# Shaping a nanobody against a GIY-YIG nuclease

The target was a GIY-YIG nuclease family protein from Bacillales, possibly a single domain of it. The site was a largely helical surface with neighbouring loops. Every structure and binding effect described here was computed, not measured.

Target sequence: MYDQLKQIIDNQVTYENWHDALKSVHAIYLITDLTEGRQYVGSAYGADSLFQRWKTYVETKHGNNKRLIKYLIEHPDYYHQFQFSILQVIPKTILQKEVIDLENLYKEKLGTRLANGLNEN

Starting nanobody (VHH): QVQLVESGGGLVQSGDSLRLSCTASGRTSSILVIGWYRQAPGKRRELVADIYSNGHKTYADSVKGRFTISRDNTKDTVYLQMNSLKPEDTAVYYCNAILDDDDEPYWGKGTQVTVSS

Predicted complex (target, then binder):
């Protein structure tokens, strides 16, 4: 949940093992809005770890994603019900095309680009 | 296409106040969120405060109660009122905007804020 993730991100000493784990992985991740059951598929790869990507969501609530920005404009408090999950750990050597293909696979399987989802593409 | 120009930075003492301004020009009606990030030497850029097109505001925990973001739509200008400044607030402050019709965020050149003890 967002509030638990924020607690972990903001408290390195208390959650050192979480910081180390999140900094060590790249992943395809899922955000589920538990208020309405809407889902968003994203990725953390390249120069940034899952830690840095999820820290951006803690800071901004929407990770700078336009669809999530628009969603939170309409529903400012829904971010409290965002659940963050890892779908698949990916190797650091993965190619960008492979990440895009994996994202598209999960978006299709979960229907997140449909009207009831939160992905633009 | 927007251009963002920051002003109002400077050198102040601990406990002082400053007001930063960011003036946007161009396709300002497409702005979904506009606000302020800061970057201290050797650190990553971090969100300070932003304001959404519906008027909703958010603040970093480190500045809540001390900083206030506001917007003057008649001038396409966003303000950051910074009260009770601390040495830890020393950074380059950048204006940032995300537009509905563009994939990349827009950044200003930054304005330096230095708070001496």
């Amino acid at each position: 949940m967002y509030d638990q993730l924020k607690q972990i991100i903001d408290n390195q000493v208390t959650y050192e093992n979480w910081h180390d784990a999140l900094k060590s992985v790249h992943a395809i991740y899922l955000i589920t809005d538990l208020t309405e059951g809407r889902q968003y598929v994203g990725s953390a790869y390249g120069a940034d770890s899952l830690f840095q990507r999820w820290k951006t969501y803690v800071e901004t609530k929407h990770g700078n994603n336009k669809r999530l920005i628009k969603y939170l404009i309409e529903h400012p408090d829904y971010y409290h019900q965002f659940q963050f999950s890892i779908l698949q750990v990916i190797p650091k050597t993965i190619l960008q095309k492979e990440v895009i293909d994996l994202e598209n696979l999960y978006k299709e399987k979960l229907g997140t680009r449909l009207a009831n989802g939160l992905n633009e593409n | 296409q927007v251009q963002l120009v920051e002003s109002g930075g400077g050198l102040v003492q601990s406990g002082d106040s400053l007001r930063l301004s960011c003036t946007a020009s161009g396709r300002t009606s497409s702005i979904l969120v506009i606000g302020w990030y800061r970057q201290a030497p050797g650190k990553r850029r971090e969100l300070v405060a932003d304001i959404y097109s519906n008027g909703h505001k958010t603040y970093a925990d480190s500045v809540k109660g001390r900083f206030t973001i506001s917007r003057d739509n008649t001038k396409d200008t966003v303000y950051l009122q910074m009260n009770s400044l601390k040495p830890e607030d020393t950074a380059v402050y950048y204006c940032n905007a995300i537009l509905d019709d563009d994939d990349e965020p827009y950044w200003g050149k930054g304005t330096q804020v230095t708070v001496s003890s």

Residues are numbered sequentially along each chain, not by an antibody scheme. At the start, the binder's L32 in CDR1, Y52 and N54 in CDR2, and I98 in CDR3 lay along a target helix bearing K66, I69, K70 and I73. The binder's D100 and D103 formed salt bridges with target K70 and K66, respectively, and its framework added contacts farther away. Each variant was built from and compared with the best design so far, called the working design.

## CDR3 beside target K66, I69 and K70

If I had to sum up the prediction for D100K/D103S in a word, it would be worse, and by a wide margin. These CDR3 aspartates had paired with the target's K70 and K66, and the variant could not be placed on the target with confidence. Removing both negative charges and adding a positive one probably suited those lysines poorly.

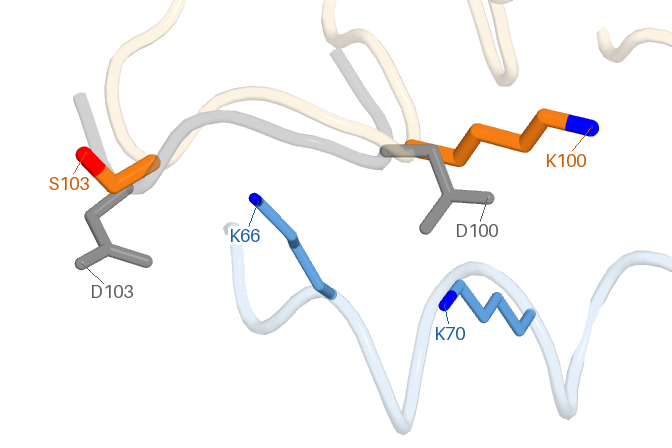
D100K/D103S with target K66 and K70, showing old side chains in gray, new ones in orange and target residues in blue. Throughout, dashed lines are the polar contacts of just the one model drawn; the text counts only contacts that most of the models share.

Predicted binding after I98Q/D103Q was about the same, so the working design stayed. Q98 still rested on target I69 but lost N64, and Q103 exchanged its salt bridge with K66 for a backbone hydrogen bond. The binder's D101 picked up a salt bridge to that lysine, which may have compensated.

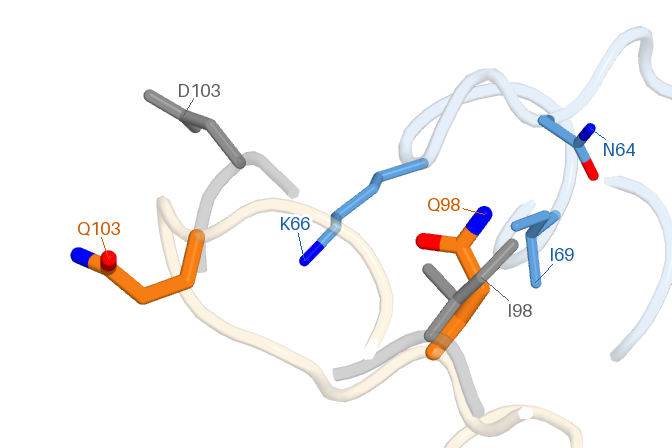
I98Q/D103Q with target N64, K66 and I69.

According to the prediction, the L99I variant bound much like the working design, and it was set aside. Leucine and isoleucine are similar in size and hydrophobicity, and at this CDR3 position each only grazed target K66.

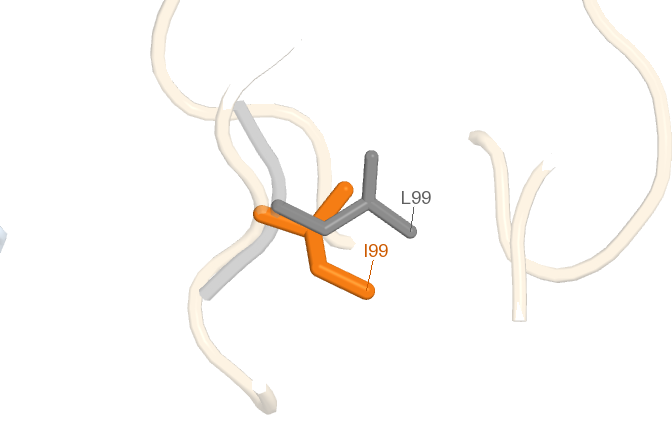
L99I, with no target residue near enough to be drawn.

Predicted affinity after N54L/I98F/D101E improved, and this variant became the working design. In CDR2, L54 gave up asparagine's hydrogen bond to the backbone of target I73 but still lay against that residue. F98 put an aromatic ring against target N64 and I69, while E101 stayed at the fringe of K66. A better hydrophobic fit to the two isoleucines was a plausible cause, though no single substitution could take the credit.

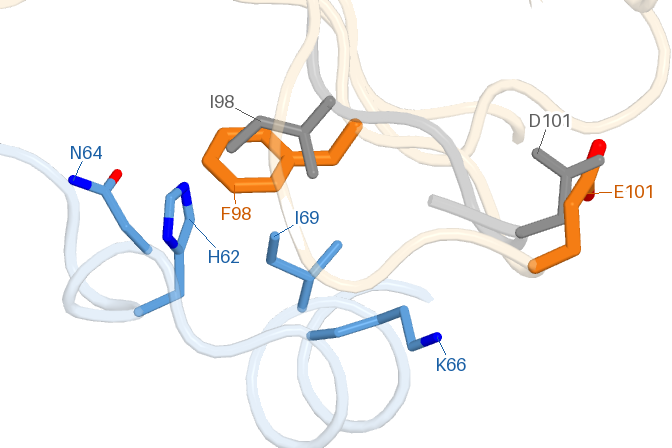
I98F and D101E with target H62, N64, K66 and I69.

With F98S, modelled binding weakened sharply. Where phenylalanine had covered target N64 and I69, serine scarcely reached I69. This lone substitution showed that position 98 mattered. Since glutamine had been tolerated there alongside D103Q, the likely need was enough side chain to reach I69.

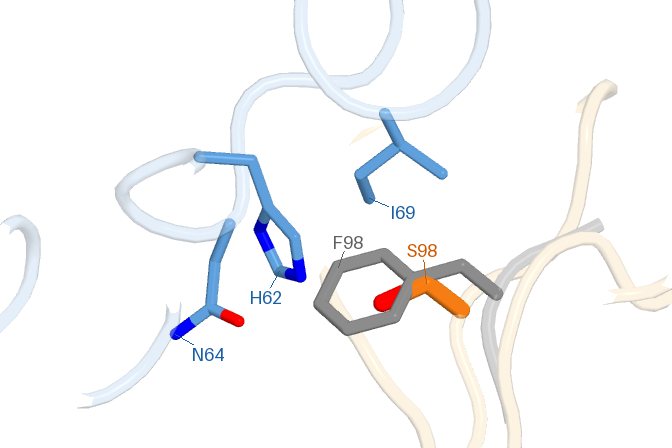
F98S with target H62, N64 and I69.

## The binding loops along the target helix

In a word, the prediction for L32G/S53R/L99F was worse, and greatly so. L32 had spanned target K66, I69, K70 and I73, whereas glycine only brushed I73. R53 in CDR2 gained a salt bridge with target E74, and F99 made no lasting contact. The new charge pair and added packing elsewhere apparently could not offset the losses, of which the leucine's packing looked the largest.

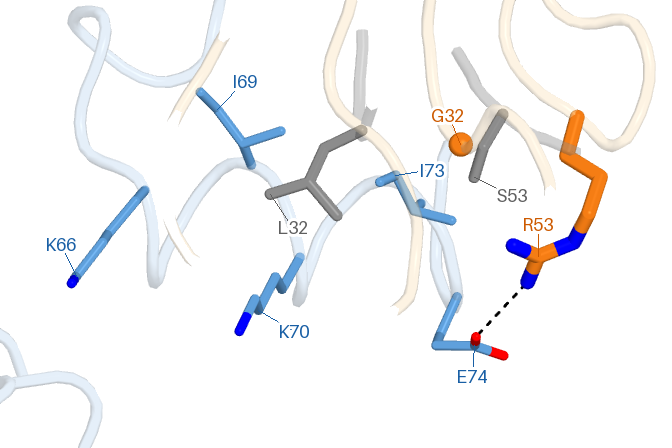
L32G and S53R with target K66, I69, K70, I73 and E74.

Computed binding after L32Q/L54T/D102Y was far weaker, with no reliable pose. Both leucines had rested on target I73, and D102 in CDR3 had made a backbone hydrogen bond with K66. Polar replacements probably matched the helix's hydrophobic face badly, although the tyrosine could also have contributed.

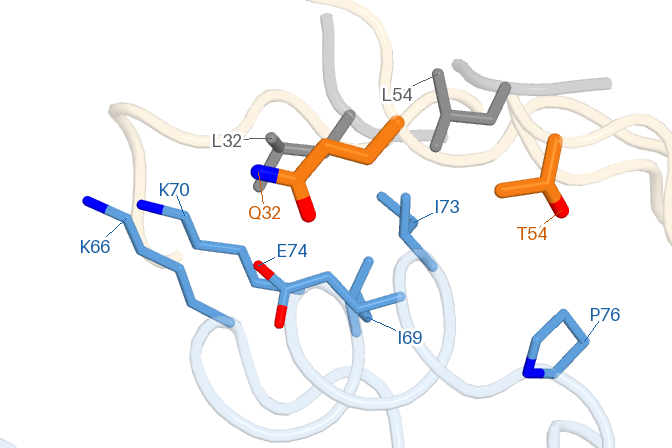
L32Q and L54T with target K66, I69, K70, I73, E74 and P76.

The L54Y/D100Y/D102Y variant was predicted to bind far worse than the working design, and its placement was uncertain. A bulkier ring replaced the leucine on target I73, and two more replaced acids near K66 and K70. Crowding and the loss of D100's salt bridge to K70 were both possible causes.

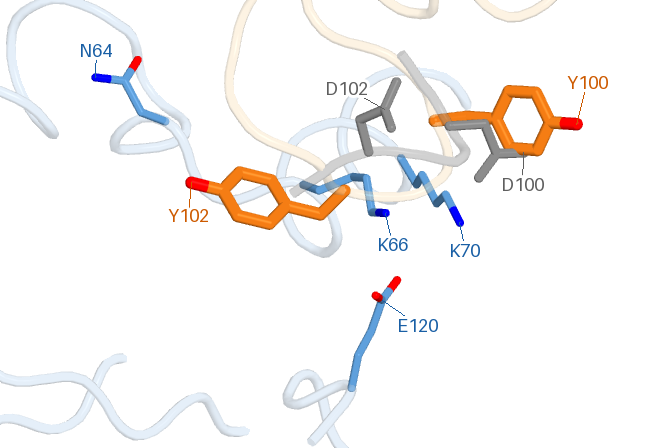
D102Y and D100Y with target N64, K66, K70 and E120, the variant laid onto the working design's pose.

Expected affinity after L99A/D100T was reduced. A99 remained as marginal to target K66 as leucine had been. T100 kept the backbone hydrogen bond with K66 but, being uncharged, lost the salt bridge to K70. That charge pair was the likelier explanation, though the smaller residue at 99 might also have affected the loop.

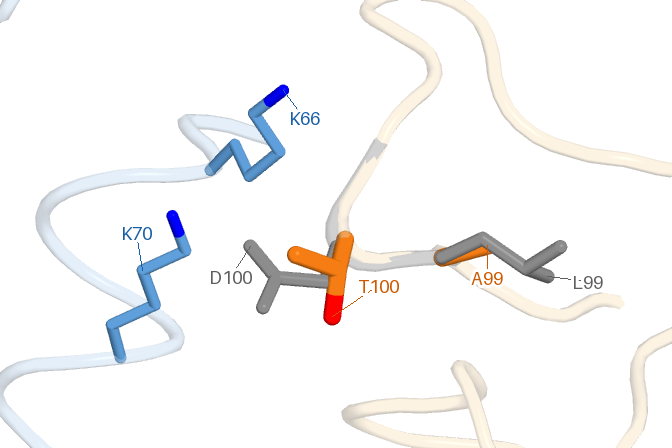
D100T and L99A with target K66 and K70.

With L32F/Y52N/D102S, predicted binding weakened greatly, and the nanobody settled in a different pose. L32 and Y52 had shared target I69 and I73, with Y52 also on H62. Now F32 lay on target R113, N52 met L114 and the backbone of E108, and S102 had left K66 to graze N121. The shift suggested that the original fit had been disrupted.

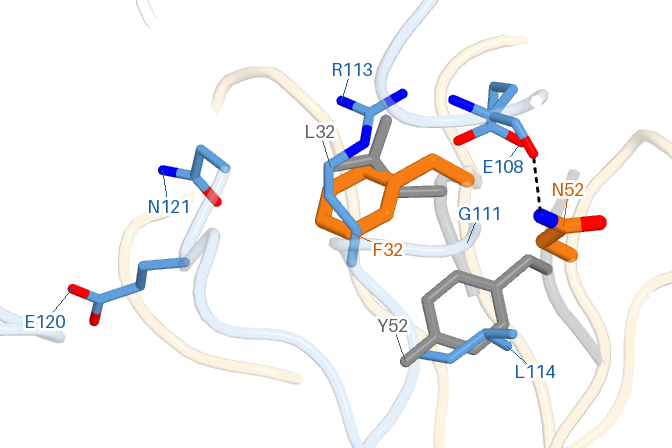
Y52N and L32F with target E108, G111, R113, L114, E120 and N121, the working design laid onto the variant's pose.

Summed up in a word, the computed result for L32A/L99F was worse, again by a lot, and no dependable pose emerged. Alanine is hydrophobic but probably too short to span the helix from target K66 to I73 as leucine had. L99 had hardly met the target, yet F99 had also been present with L32G, so it could not be cleared.

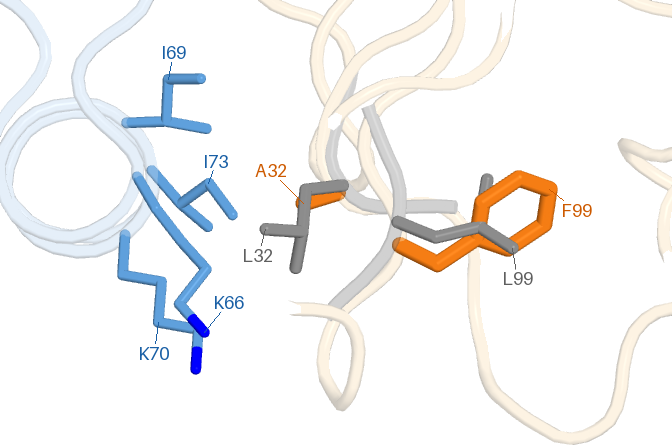
L32A/L99F with target K66, I69, K70 and I73.

## Around target H62, N64 and I69

Predicted binding after D50T/L99I was stronger, and both substitutions entered the working design. D50 in CDR2 had only skimmed target H62, T50 made no steady contact, and I99 stayed peripheral. The binder's T58 gained packing on target K61, while its Y37 and D102 lost hydrogen bonds. L99I alone had been neutral in the starting design, which hinted at D50T, but the contacts did not explain the gain.

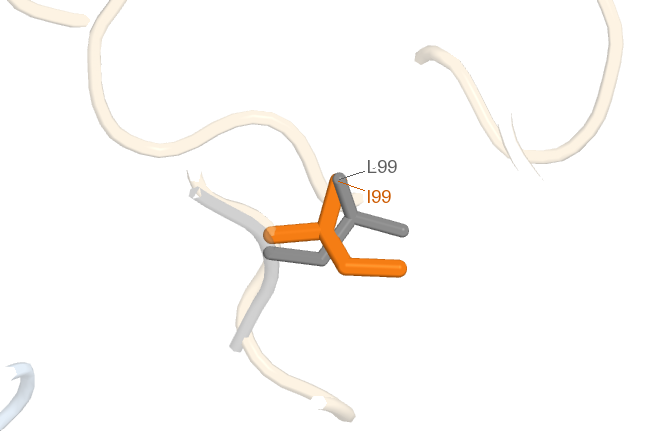
L99I, with no target residue within drawing range.

According to the prediction, the L32Y/Y52L/T58Y variant bound far worse than the working design, and no trustworthy complex was obtained. It enlarged the leucine on the target helix, removed the ring lying on target H62 and I73, and added bulk beside target K61. These surfaces may have depended on shape as well as hydrophobicity, but the three effects could not be separated.

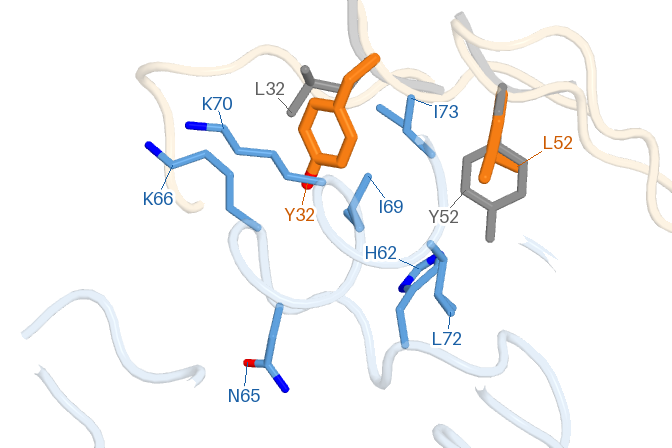
L32Y and Y52L with target H62, N65, K66, I69, K70, L72 and I73, the variant laid onto the working design's pose.

Modelled affinity after V33Y improved, making this the working design. Valine in CDR1 had simply rested on target I69, whereas tyrosine kept that packing and added a hydrogen bond to N64. The binder's Y52 regained its hydrogen bond to target H62, D102 regained its backbone bond to K66, and F98 took over from L32 in packing against K66. The gain belonged to this one substitution, probably because a ring with a polar tip suited a hydrophobic residue beside a polar one.

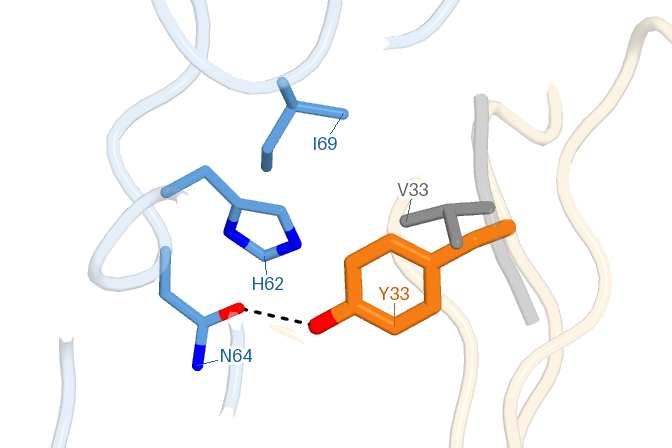
V33Y with target H62, N64 and I69.

With L32P/F98W/D100E, expected binding fell steeply, and the pose was unresolved. L32 and F98 had shared target I69, and D100 had paired with K70. Proline restricts the backbone, tryptophan needs more room, and glutamate holds the same charge farther out, so any of them might have upset the fit.

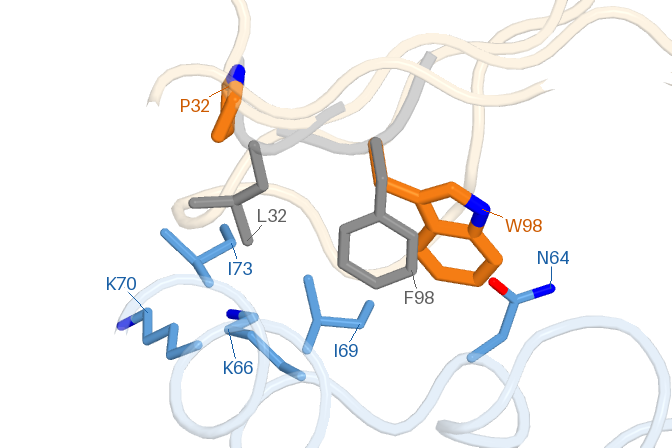
F98W and L32P with target N64, K66, I69, K70 and I73, the variant laid onto the working design's pose.

My word for the prediction on Y33Q/H56Y/F98Y would be worse, by a large margin. Q33 stayed on target I69 but hydrogen-bonded to H62 instead of N64. Y56 in CDR2 lay on target P76 as histidine had, and Y98 kept N64 and I69 but lost K66, as did the binder's D102. Extra polarity around I69 may have been costly, though these modest contact changes did not fully explain the drop.

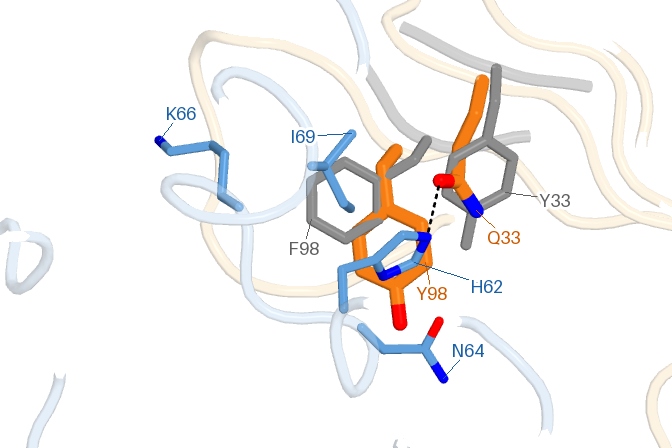
Y33Q and F98Y with target H62, N64, K66 and I69.

## The interface as a whole

The best design was the V33Y variant, carrying V33Y/D50T/N54L/I98F/L99I/D101E relative to the start. It was predicted to bind far better than the starting nanobody, with a confidently modelled interface.

Final sequence: QVQLVESGGGLVQSGDSLRLSCTASGRTSSILYIGWYRQAPGKRRELVATIYSLGHKTYADSVKGRFTISRDNTKDTVYLQMNSLKPEDTAVYYCNAFIDEDDEPYWGKGTQVTVSS

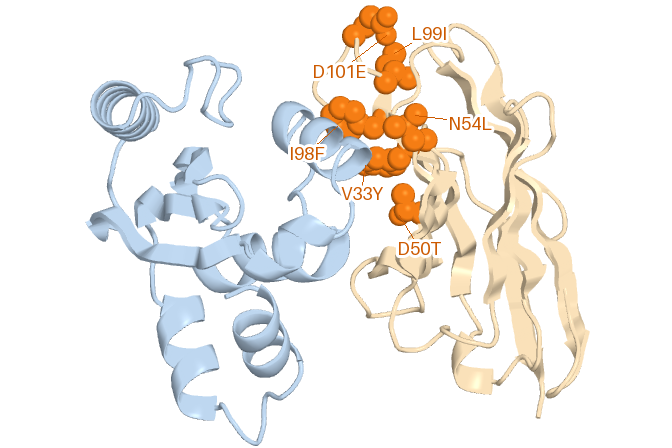
The final complex, with the target in pale blue, the binder in pale orange and side chains that differ from the start as orange spheres.

The predictions favored a binder that covered target I69 and I73 with well-fitting hydrophobic side chains while meeting their polar neighbours. Single substitutions gave the clearest support for binder F98, large enough to reach I69, and Y33, which joined packing on I69 to a hydrogen bond with N64. Binder L32 spanned both isoleucines, L54 lay on I73, and Y52 linked I73 with H62. Every variant that replaced L32 or Y52 fared far worse, though always with other substitutions present.

The predictions also favored acidic CDR3 residues facing the target's lysines, especially D100 opposite K70. D103 paired with K66, but its replacement was tolerated when D101 took over. Farther out, binder H56 rested on target P76, L47 on E59 and T60, and D61 paired with K6, while T50 and I99 were retained without a clear contact role.

The changes to avoid, on these predictions, were shrinking position 98 to serine, departing from leucine at 32 or tyrosine at 52, and stripping negative charge from position 100.